Side-chain replacements in a nanobody against an AMP-binding enzyme domain

A glutamate on a target loop, approached by all three of the nanobody's binding loops (CDRs), is the most distinctive residue of this site. The target is an AMP-binding enzyme C-terminal domain-containing protein from Pentapetalae, possibly a single domain of it.

Target sequence: MMMCGSEKEVESVLYWNPAVNEAAVVAKPDKFYGVTPCAFVCLKSAGLDCSVPSEDIMEFCKERLPHFLAPKTVVFTEALPKTSTVQKFVLREIAMSVG

Starting nanobody: QVQLVESGGGLVQAGGSLRLSCAVSGRISSTYTMGWFRQAPGKEREFVATIYSSSGSTLYADSVKGRFTISRDTAKNMVFLQMNSLKIEDTALYYCAVPQYITINGVRIAAPNNYWGQGTQVTVSS

Predicted complex (target, then binder):
Amino acid sequence: MMMCGSEKEVESVLYWNPAVNEAAVVAKPDKFYGVTPCAFVCLKSAGLDCSVPSEDIMEFCKERLPHFLAPKTVVFTEALPKTSTVQKFVLREIAMSVG
Amino acid sequence: QVQLVESGGGLVQAGGSLRLSCAVSGRISSTYTMGWFRQAPGKEREFVATIYSSSGSTLYADSVKGRFTISRDTAKNMVFLQMNSLKIEDTALYYCAVPQYITINGVRIAAPNNYWGQGTQVTVSS
């Protein structure tokens, strides 16, 4: 089971990636593992740079985290849903609908 | 459905300035995220600058920070790249691009097939 502290650990690794502007990580239901990390990533290029595919973000995390914490899903967004903080409830709903 | 036309390229001495323009037409919302990219011969296309939709926030590649400024004139559907203190390394074909997004629960998620212009050449001489 992925805990809140694990989401922040993954997020801190993502912020070391020079292509990443913002990131948020939520738990995504998974039939095999129960939950897996799902990263919502805002690239500095706004997704226009085809040279930074989701697999590159996943591999960056695999090199820097235990394998089970590395995101199995990466979703590129223009911006994160925020009030004073990132609205992770919204992101969890989206994570349940993406494959 | 969306057409992008770059202009303003040319030959300039190192240390000089140029202003690139990108005219945006077709079916596009009044606020859109837009980016500039460049490609030198034999190199991969690289990110230069982004201006985000309604926020107007800007981001730059490290190699151009402090020298280049991206801006937008929403009324004219124009986006600009002001390039100051140009270096020989800035020589490239410059493209503007507009991402496609789909909206799920109020979040704009990247979709494939961004719109690209044909590019405008910038050549910086010593």
């Amino acid at each position: 089971m992925m805990m809140c502290g694990s989401e922040k650990e993954v997020e801190s690794v993502l912020y070391w990636n020079p292509a990443v502007n913002e990131a948020a990580v939520v738990a995504k239901p998974d039939k095999f593992y129960g939950v897996t990390p799902c990263a919502f990533v805002c690239l500095k290029s706004a997704g226009l740079d085809c040279s930074v595919p989701s697999e590159d973000i996943m591999e960056f995390c695999k090199e820097r985290l235990p394998h089970f914490l590395a995101p199995k899903t990466v979703v590129f967004t223009e911006a994160l849903p925020k009030t004073s903080t990132v609205q992770k409830f919204v992101l969890r709903e989206i994570a349940m609908s993406v494959g | 459905q969306v057409q992008l036309v770059e202009s303003g390229g040319g030959l300039v001495q190192a240390g000089g300035s140029l202003r690139l323009s990108c005219a945006v037409s077709g079916r596009i919302s009044s606020t859109y995220t837009m980016g500039w990219f460049r490609q030198a011969p034999g190199k991969e296309r690289e990110f230069v600058a982004t201006i985000y939709s309604s926020s107007g926030s800007t981001l730059y590649a490290d190699s151009v920070k402090g020298r280049f400024t991206i801006s937008r004139d929403t009324a004219k559907n124009m986006v600009f790249l002001q390039m100051n203190s140009l270096k020989i390394e800035d020589t490239a074909l410059y493209y503007c691009a507009v991402p496609q997004y789909i909206t799920i629960n109020g979040v704009r998620i990247a979709a494939p097939n961004n719109y690209w212009g044909q590019g405008t050449q910038v050549t910086v001489s010593s």

Every structure and outcome here is computed, and nothing rests on a binding measurement. Numbering is sequential along each chain and follows no antibody scheme.

The glutamate is target Glu78, which initially hydrogen-bonds to binder Thr33 and Ser53 and forms a salt bridge with binder Arg108. The nanobody's framework and CDR2 meet the target loop from Lys44 to Asp49, while CDR3 pairs with the backbone of target Phe76 and reaches a helix at Ile94. Each variant is made from, and compared with, the best design so far, called the template.

1. Changing binder tyrosine 52 to valine and arginine 108 to glutamine gives a predicted loss. Tyr52, in CDR2, hydrogen-bonds to the backbone of target Leu43 and rests against Ala46 and Glu78. Valine cannot supply that side-chain bond, and glutamine lacks the charge for a salt bridge. The variant has no reliable pose, so either replacement could be responsible.

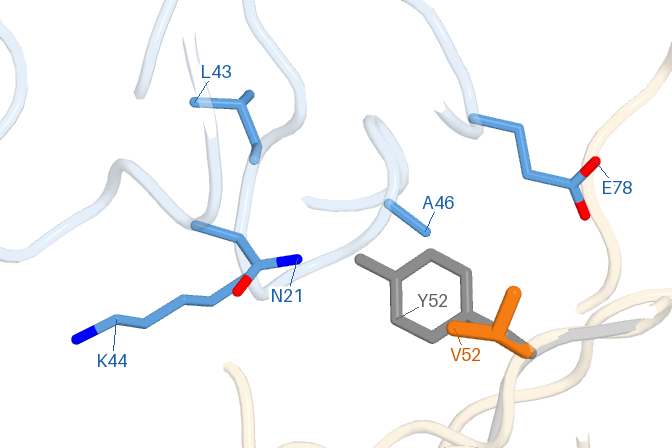
Tyrosine 52 to valine, overlaid on the template's pose near target Leu43, Ala46 and Glu78, with the old side chain gray, the new one orange and target residues blue. Here and below, any dashes link polar atoms that lie close in one sampled model; a bond that most other predictions lack is treated as absent in the text.

2. With threonine 33 to leucine and tyrosine 52 to serine, predicted affinity decreases. Leucine removes the CDR1 hydroxyl that bonds to target Glu78, and serine is probably too short to reach target Leu43. Both explanations are inferences, since the complex is not modelled with confidence.

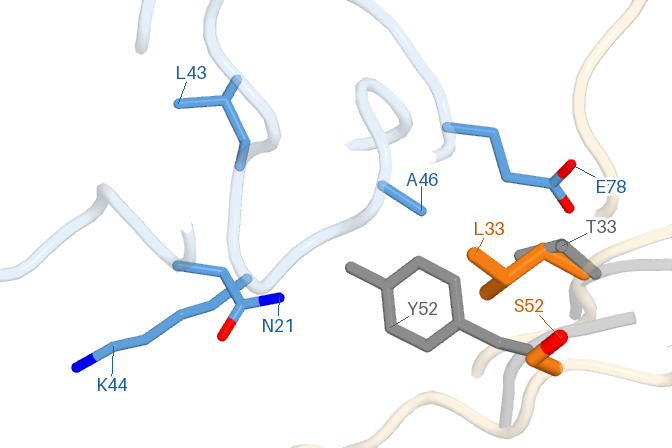
Tyrosine 52 to serine and threonine 33 to leucine, overlaid on the template's pose near target Leu43 and Glu78.

3. The variant with tyrosine 52 to aspartate and proline 99 to glutamate scores below the template. Its placement is uncertain. Pro99, in CDR3, normally lies against target Leu48, an unlikely partner for a carboxylate, and Asp52 would bring negative charge close to target Glu78.

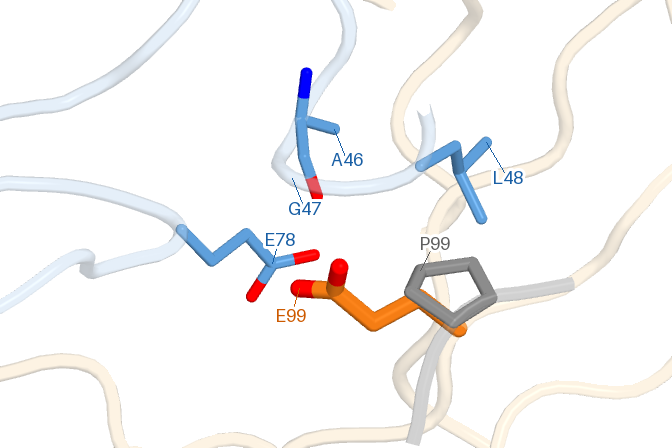
Proline 99 to glutamate, overlaid on the template's pose near target Gly47 and Leu48.

4. Tyrosine 52 to arginine, together with serine 57 to threonine, produces a predicted gain. Arg52 keeps the bond to the target's Leu43 backbone, adds a hydrogen bond to Glu78 and lies along Lys44. Binder Thr33 trades its Glu78 bond for contact with target Ala46. Position 57, also in CDR2, has no persistent contact before or after, so arginine's reach and hydrogen-bond donors are the likelier explanation, though not separately tested. Both replacements enter the template.

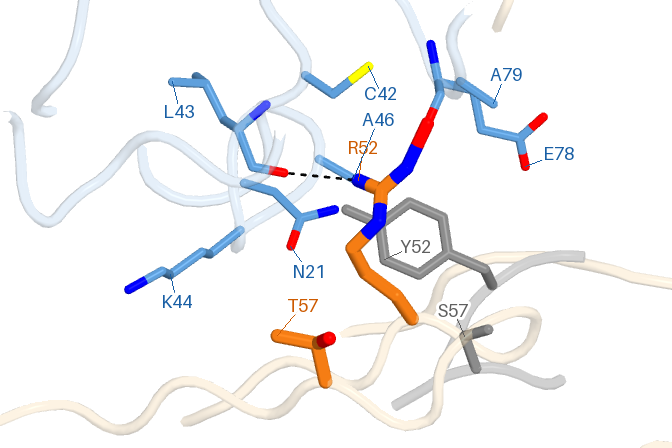
Tyrosine 52 to arginine and serine 57 to threonine, with target Asn21, Leu43, Lys44 and Glu78.

5. Replacing tyrosine 101 with phenylalanine and alanine 110 with leucine leaves predicted affinity about level. These CDR3 positions keep their roles: the ring still leans on target Glu78, and residue 110 still touches target Phe76 and pairs with its backbone. Neither replacement is kept.

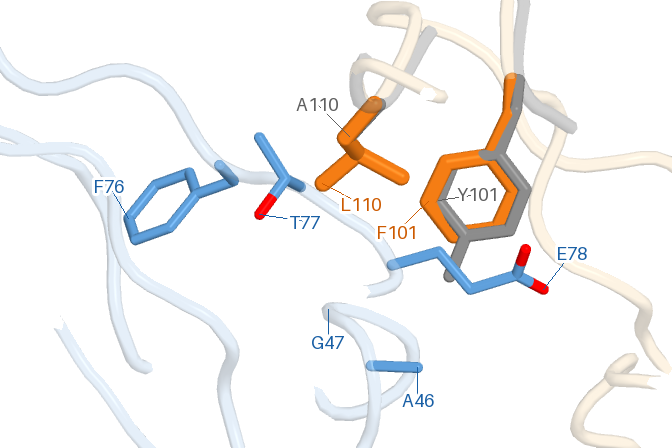
Alanine 110 to leucine and tyrosine 101 to phenylalanine, with target Phe76, Thr77 and Glu78.

6. Asparagine 105 to aspartate and arginine 108 to tyrosine bring a large predicted loss. No dependable pose emerges. Tyrosine gives up the salt bridge to target Glu78, while aspartate would put a charge beside target Ile94 and near Glu93. Both plausibly worsen the match to these acidic patches.

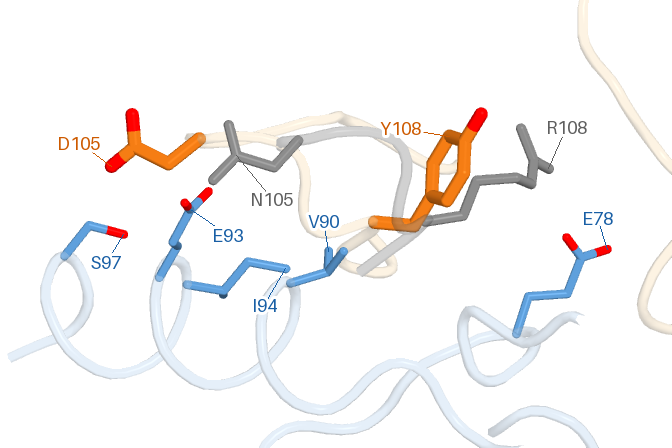
Arginine 108 to tyrosine and asparagine 105 to aspartate, overlaid on the template's pose near target Glu78, Glu93 and Ile94.

7. After leucine 59 to alanine and alanine 97 to aspartate, the modelled interaction gets much weaker. In the template, Leu59 of CDR2 only grazes target Ser45 and Asp49, and Ala97 of CDR3 just reaches target Leu48. Such light contacts explain little, and the new arrangement is uncertain, although burying aspartate beside a leucine could be costly.

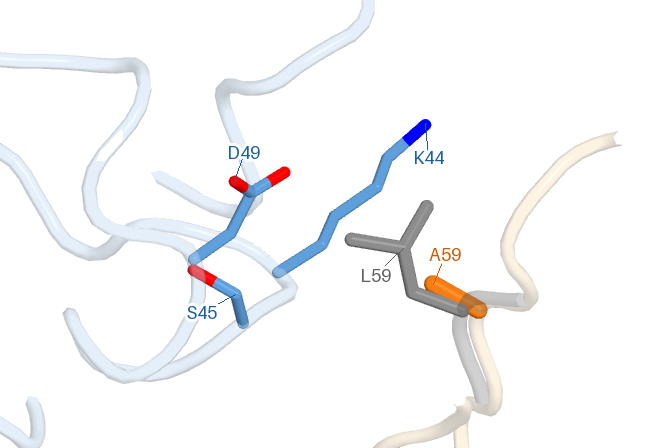
Leucine 59 to alanine, overlaid on the template's pose near target Lys44, Ser45 and Asp49.

8. Predicted affinity decreases with tyrosine 101 to phenylalanine and valine 107 to methionine. Val107, in CDR3, sits against target Thr77, Pro81 and Ile94. Methionine keeps these and extends to Phe40, Leu80 and Leu91, while binder Asn105 loses its contact with target Ile94. Since Phe101 is tolerated in variant 5, suspicion falls on methionine, whose wider reach may disturb the loop's seating.

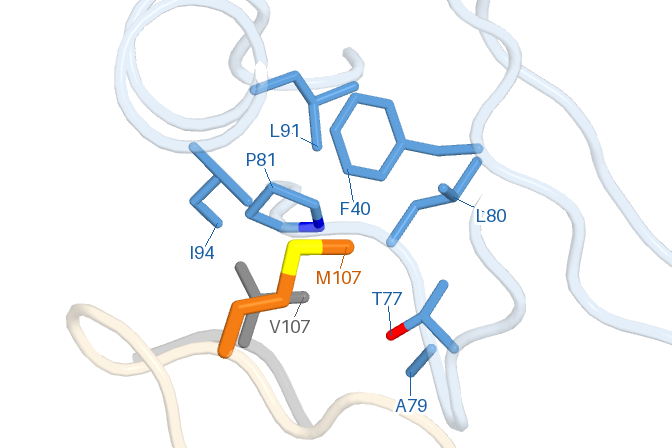
Valine 107 to methionine among target Phe40, Thr77, Leu80, Pro81, Leu91 and Ile94.

9. Threonine 33 to phenylalanine with glycine 35 to isoleucine scores far below the template. These small CDR1 residues face the target loop, Thr33 against its Ala46 and Gly35 just within reach of its Leu48. The variant cannot be placed reliably, and the added bulk probably has nowhere to go.

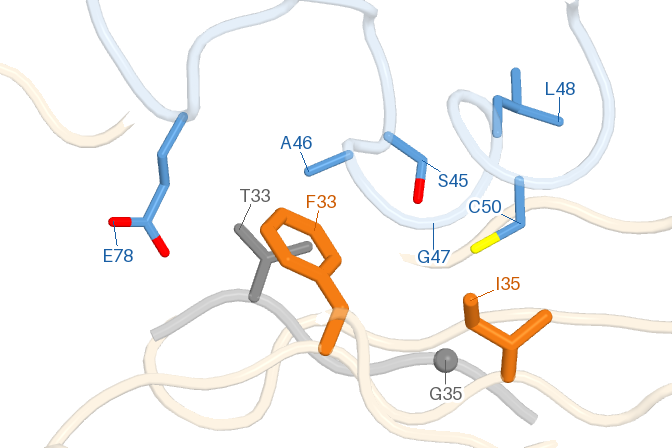
Threonine 33 to phenylalanine and glycine 35 to isoleucine, with target Ala46, Leu48 and Glu78.

10. Threonine 33 to serine with alanine 110 to isoleucine yields a large predicted gain. Ile110 retains the backbone pairing with target Phe76 and spreads onto Ala46, Thr77 and Glu78. Binder Ser33, Ser53 and Tyr101 now all hydrogen-bond to target Glu78, while Arg108 loses its salt bridge. Fuller packing and a ring of hydroxyls around the carboxylate seem to outweigh that loss. Both replacements are carried forward.

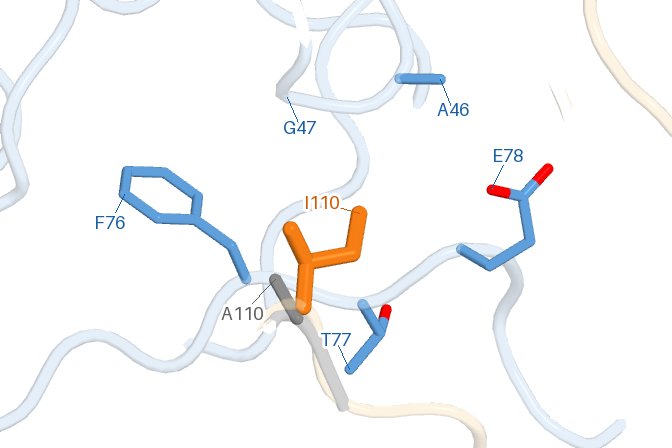
Alanine 110 to isoleucine, with target Ala46, Phe76, Thr77 and Glu78.

11. With tyrosine 101 to aspartate and valine 107 to arginine, predicted affinity decreases sharply. There is no trustworthy pose, but aspartate would turn a hydrogen-bond partner of target Glu78 into a like charge. Arginine would also bring a long, charged chain to the nonpolar surface of target Pro81 and Ile94.

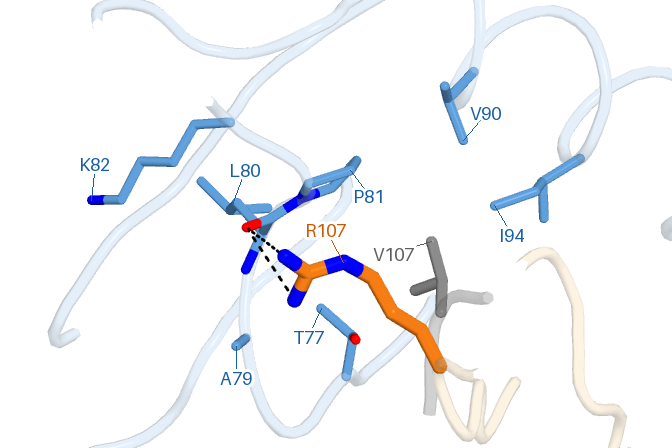
Valine 107 to arginine, with target Thr77, Pro81 and Ile94.

12. Changing valine 107 to isoleucine and isoleucine 110 to alanine makes the modelled interaction much weaker. Ile107 touches the same residues as valine, whereas Ala110 retains only target Phef76. Binder Ser33 and Tyr101 lose their bonds to target Glu78, and the returning Arg108 salt bridge does not compensate. This suggests that Ile110 helps organize the polar network, although a cost from Ile107 cannot be excluded.

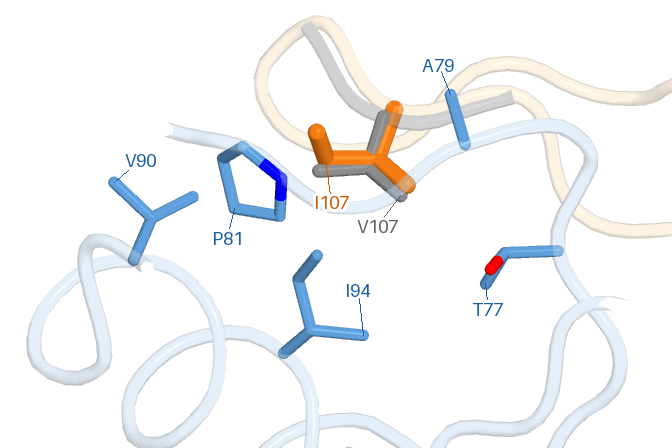
Valine 107 to isoleucine, with target Thr77, Pro81 and Ile94.

13. Serine 33 to tryptophan and asparagine 105 to lysine give a large predicted loss. The geometry is unresolved, but tryptophan removes the hydroxyl bonded to target Glu78 and probably crowds the site, as phenylalanine may in variant 9. Asn105 only brushes target Val90, Glu93 and Ile94, leaving lysine's share unclear.

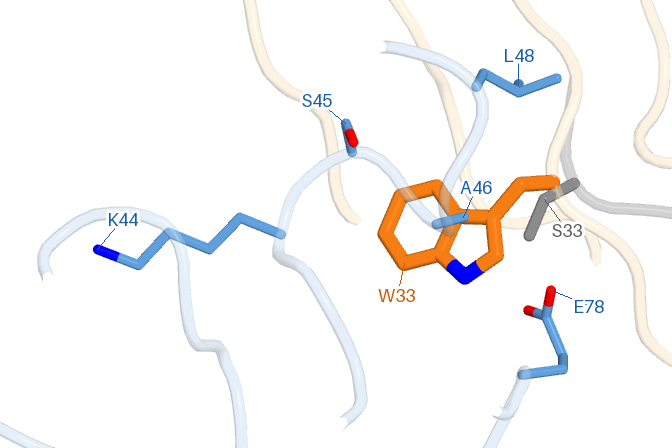
Serine 33 to tryptophan, overlaid on the template's pose near target Ala46, Leu48 and Glu78.

14. The variant carrying tyrosine 101 to aspartate and asparagine 105 to histidine scores far below the template. Like variant 11, it has no convincing pose, and their shared Asp101 points to a lost hydrogen bond and repulsion at target Glu78. Histidine's effect beside the target helix cannot be separated from this.

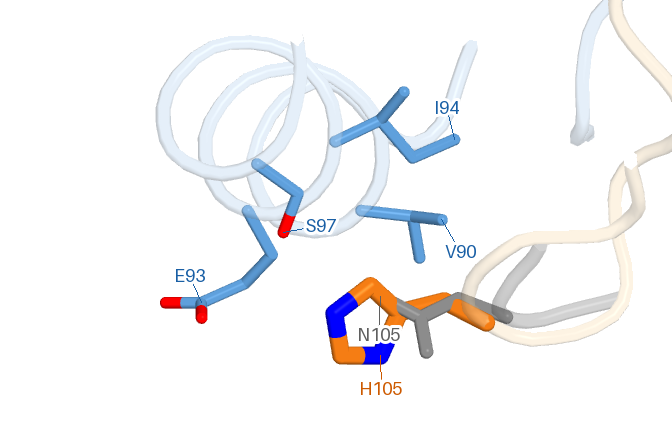
Asparagine 105 to histidine, with target Val90, Glu93, Ile94 and Ser97.

15. With serine 55 to aspartate and asparagine 105 to leucine, predicted affinity increases. Leu105 settles against target Glu93 and Ile94, which asparagine only skims, and a nonpolar chain plausibly suits both the isoleucine and the glutamate's methylenes. In CDR2, Asp55 makes a faint contact with target Asn21, where serine has no steady partner. Either may contribute, and both join the template.

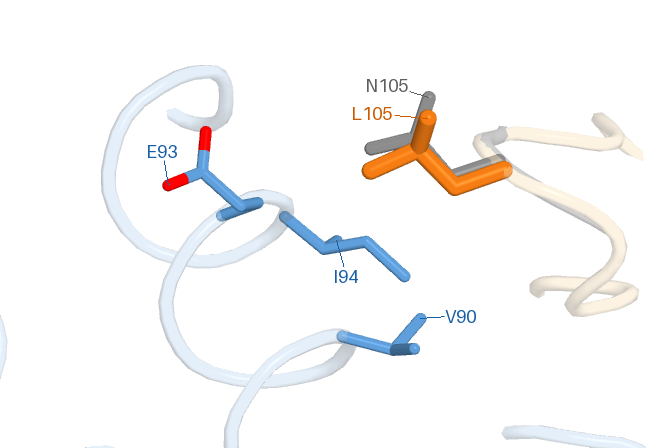
Asparagine 105 to leucine, with target Val90, Glu93 and Ile94.

16. Leucine 105 to asparagine and isoleucine 110 to leucine cause a large predicted loss. Asn105 returns to a glancing contact with the helix. Leu110 keeps the backbone bond and packing at target Phe76 but exchanges Ala46 and Thr77 for Gly47. Taken with variants 5 and 12, this suggests that isoleucine's branch close to the backbone fits here in a way leucine's does not. The template stands.

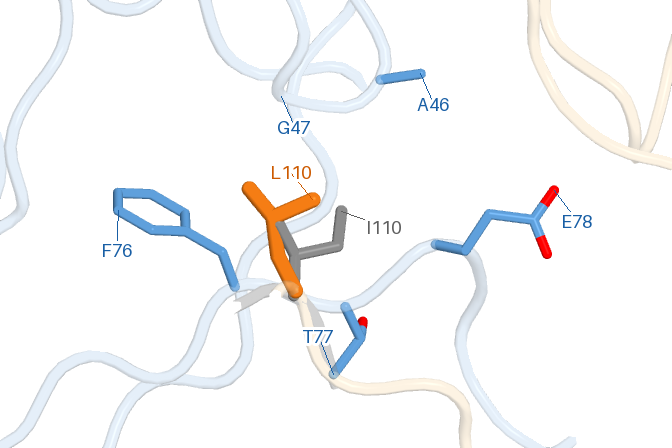
Isoleucine 110 to leucine, with target Ala46, Gly47, Phe76 and Thr77.

The best design is variant 15, whose predicted affinity is far above that of the start and whose interface is modelled with confidence. It differs from the starting nanobody by Ser33, Arg52, Asp55, Thr57, Leu105 and Ile110.

Final nanobody: QVQLVESGGGLVQAGGSLRLSCAVSGRISSTYSMGWFRQAPGKEREFVATIRSSDGTTLYADSVKGRFTISRDTAKNMVFLQMNSLKIEDTALYYCAVPQYITILGVRIIAPNNYWGQGTQVTVSS

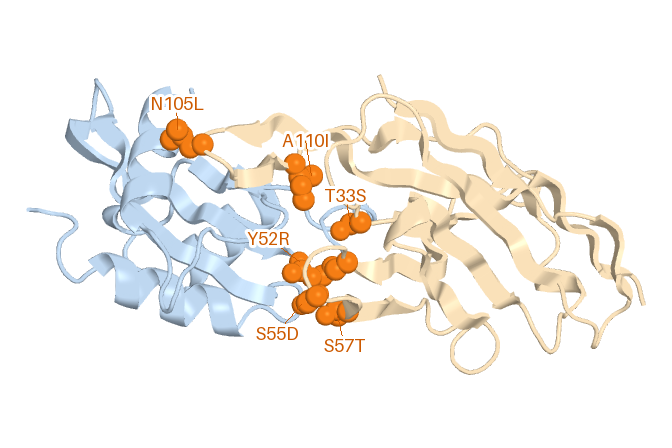
The whole final complex, with the target pale blue, the binder pale orange and side chains that differ from the start as orange spheres.

The predictions favor a binder that surrounds target Glu78 with hydrogen-bond donors: a small Ser33, Ser53, the backbone of Ser54, and Tyr101. A salt bridge there appears dispensable once this network forms. At binder position 52 they favor a long donor, arginine, that reaches the target's Leu43 backbone. In CDR3, residues 108 and 110 pair with the target backbone, supported by closely fitted nonpolar side chains: isoleucine at 110 against target Ala46, Phe76 and Thr77, valine at 107 against Pro81 and Ile94, and leucine at 105 on the helix. Binder Phe37, Thr50, Pro99 and Asn114 cover target Leu48.

The predictions disfavor short side chains at binder position 52, bulk at 33 and 35, larger residues at 107, and acidic groups facing target Glu78 or Leu48. Because the replacements come in pairs, each single-position preference remains an inference, firmest where several variants agree.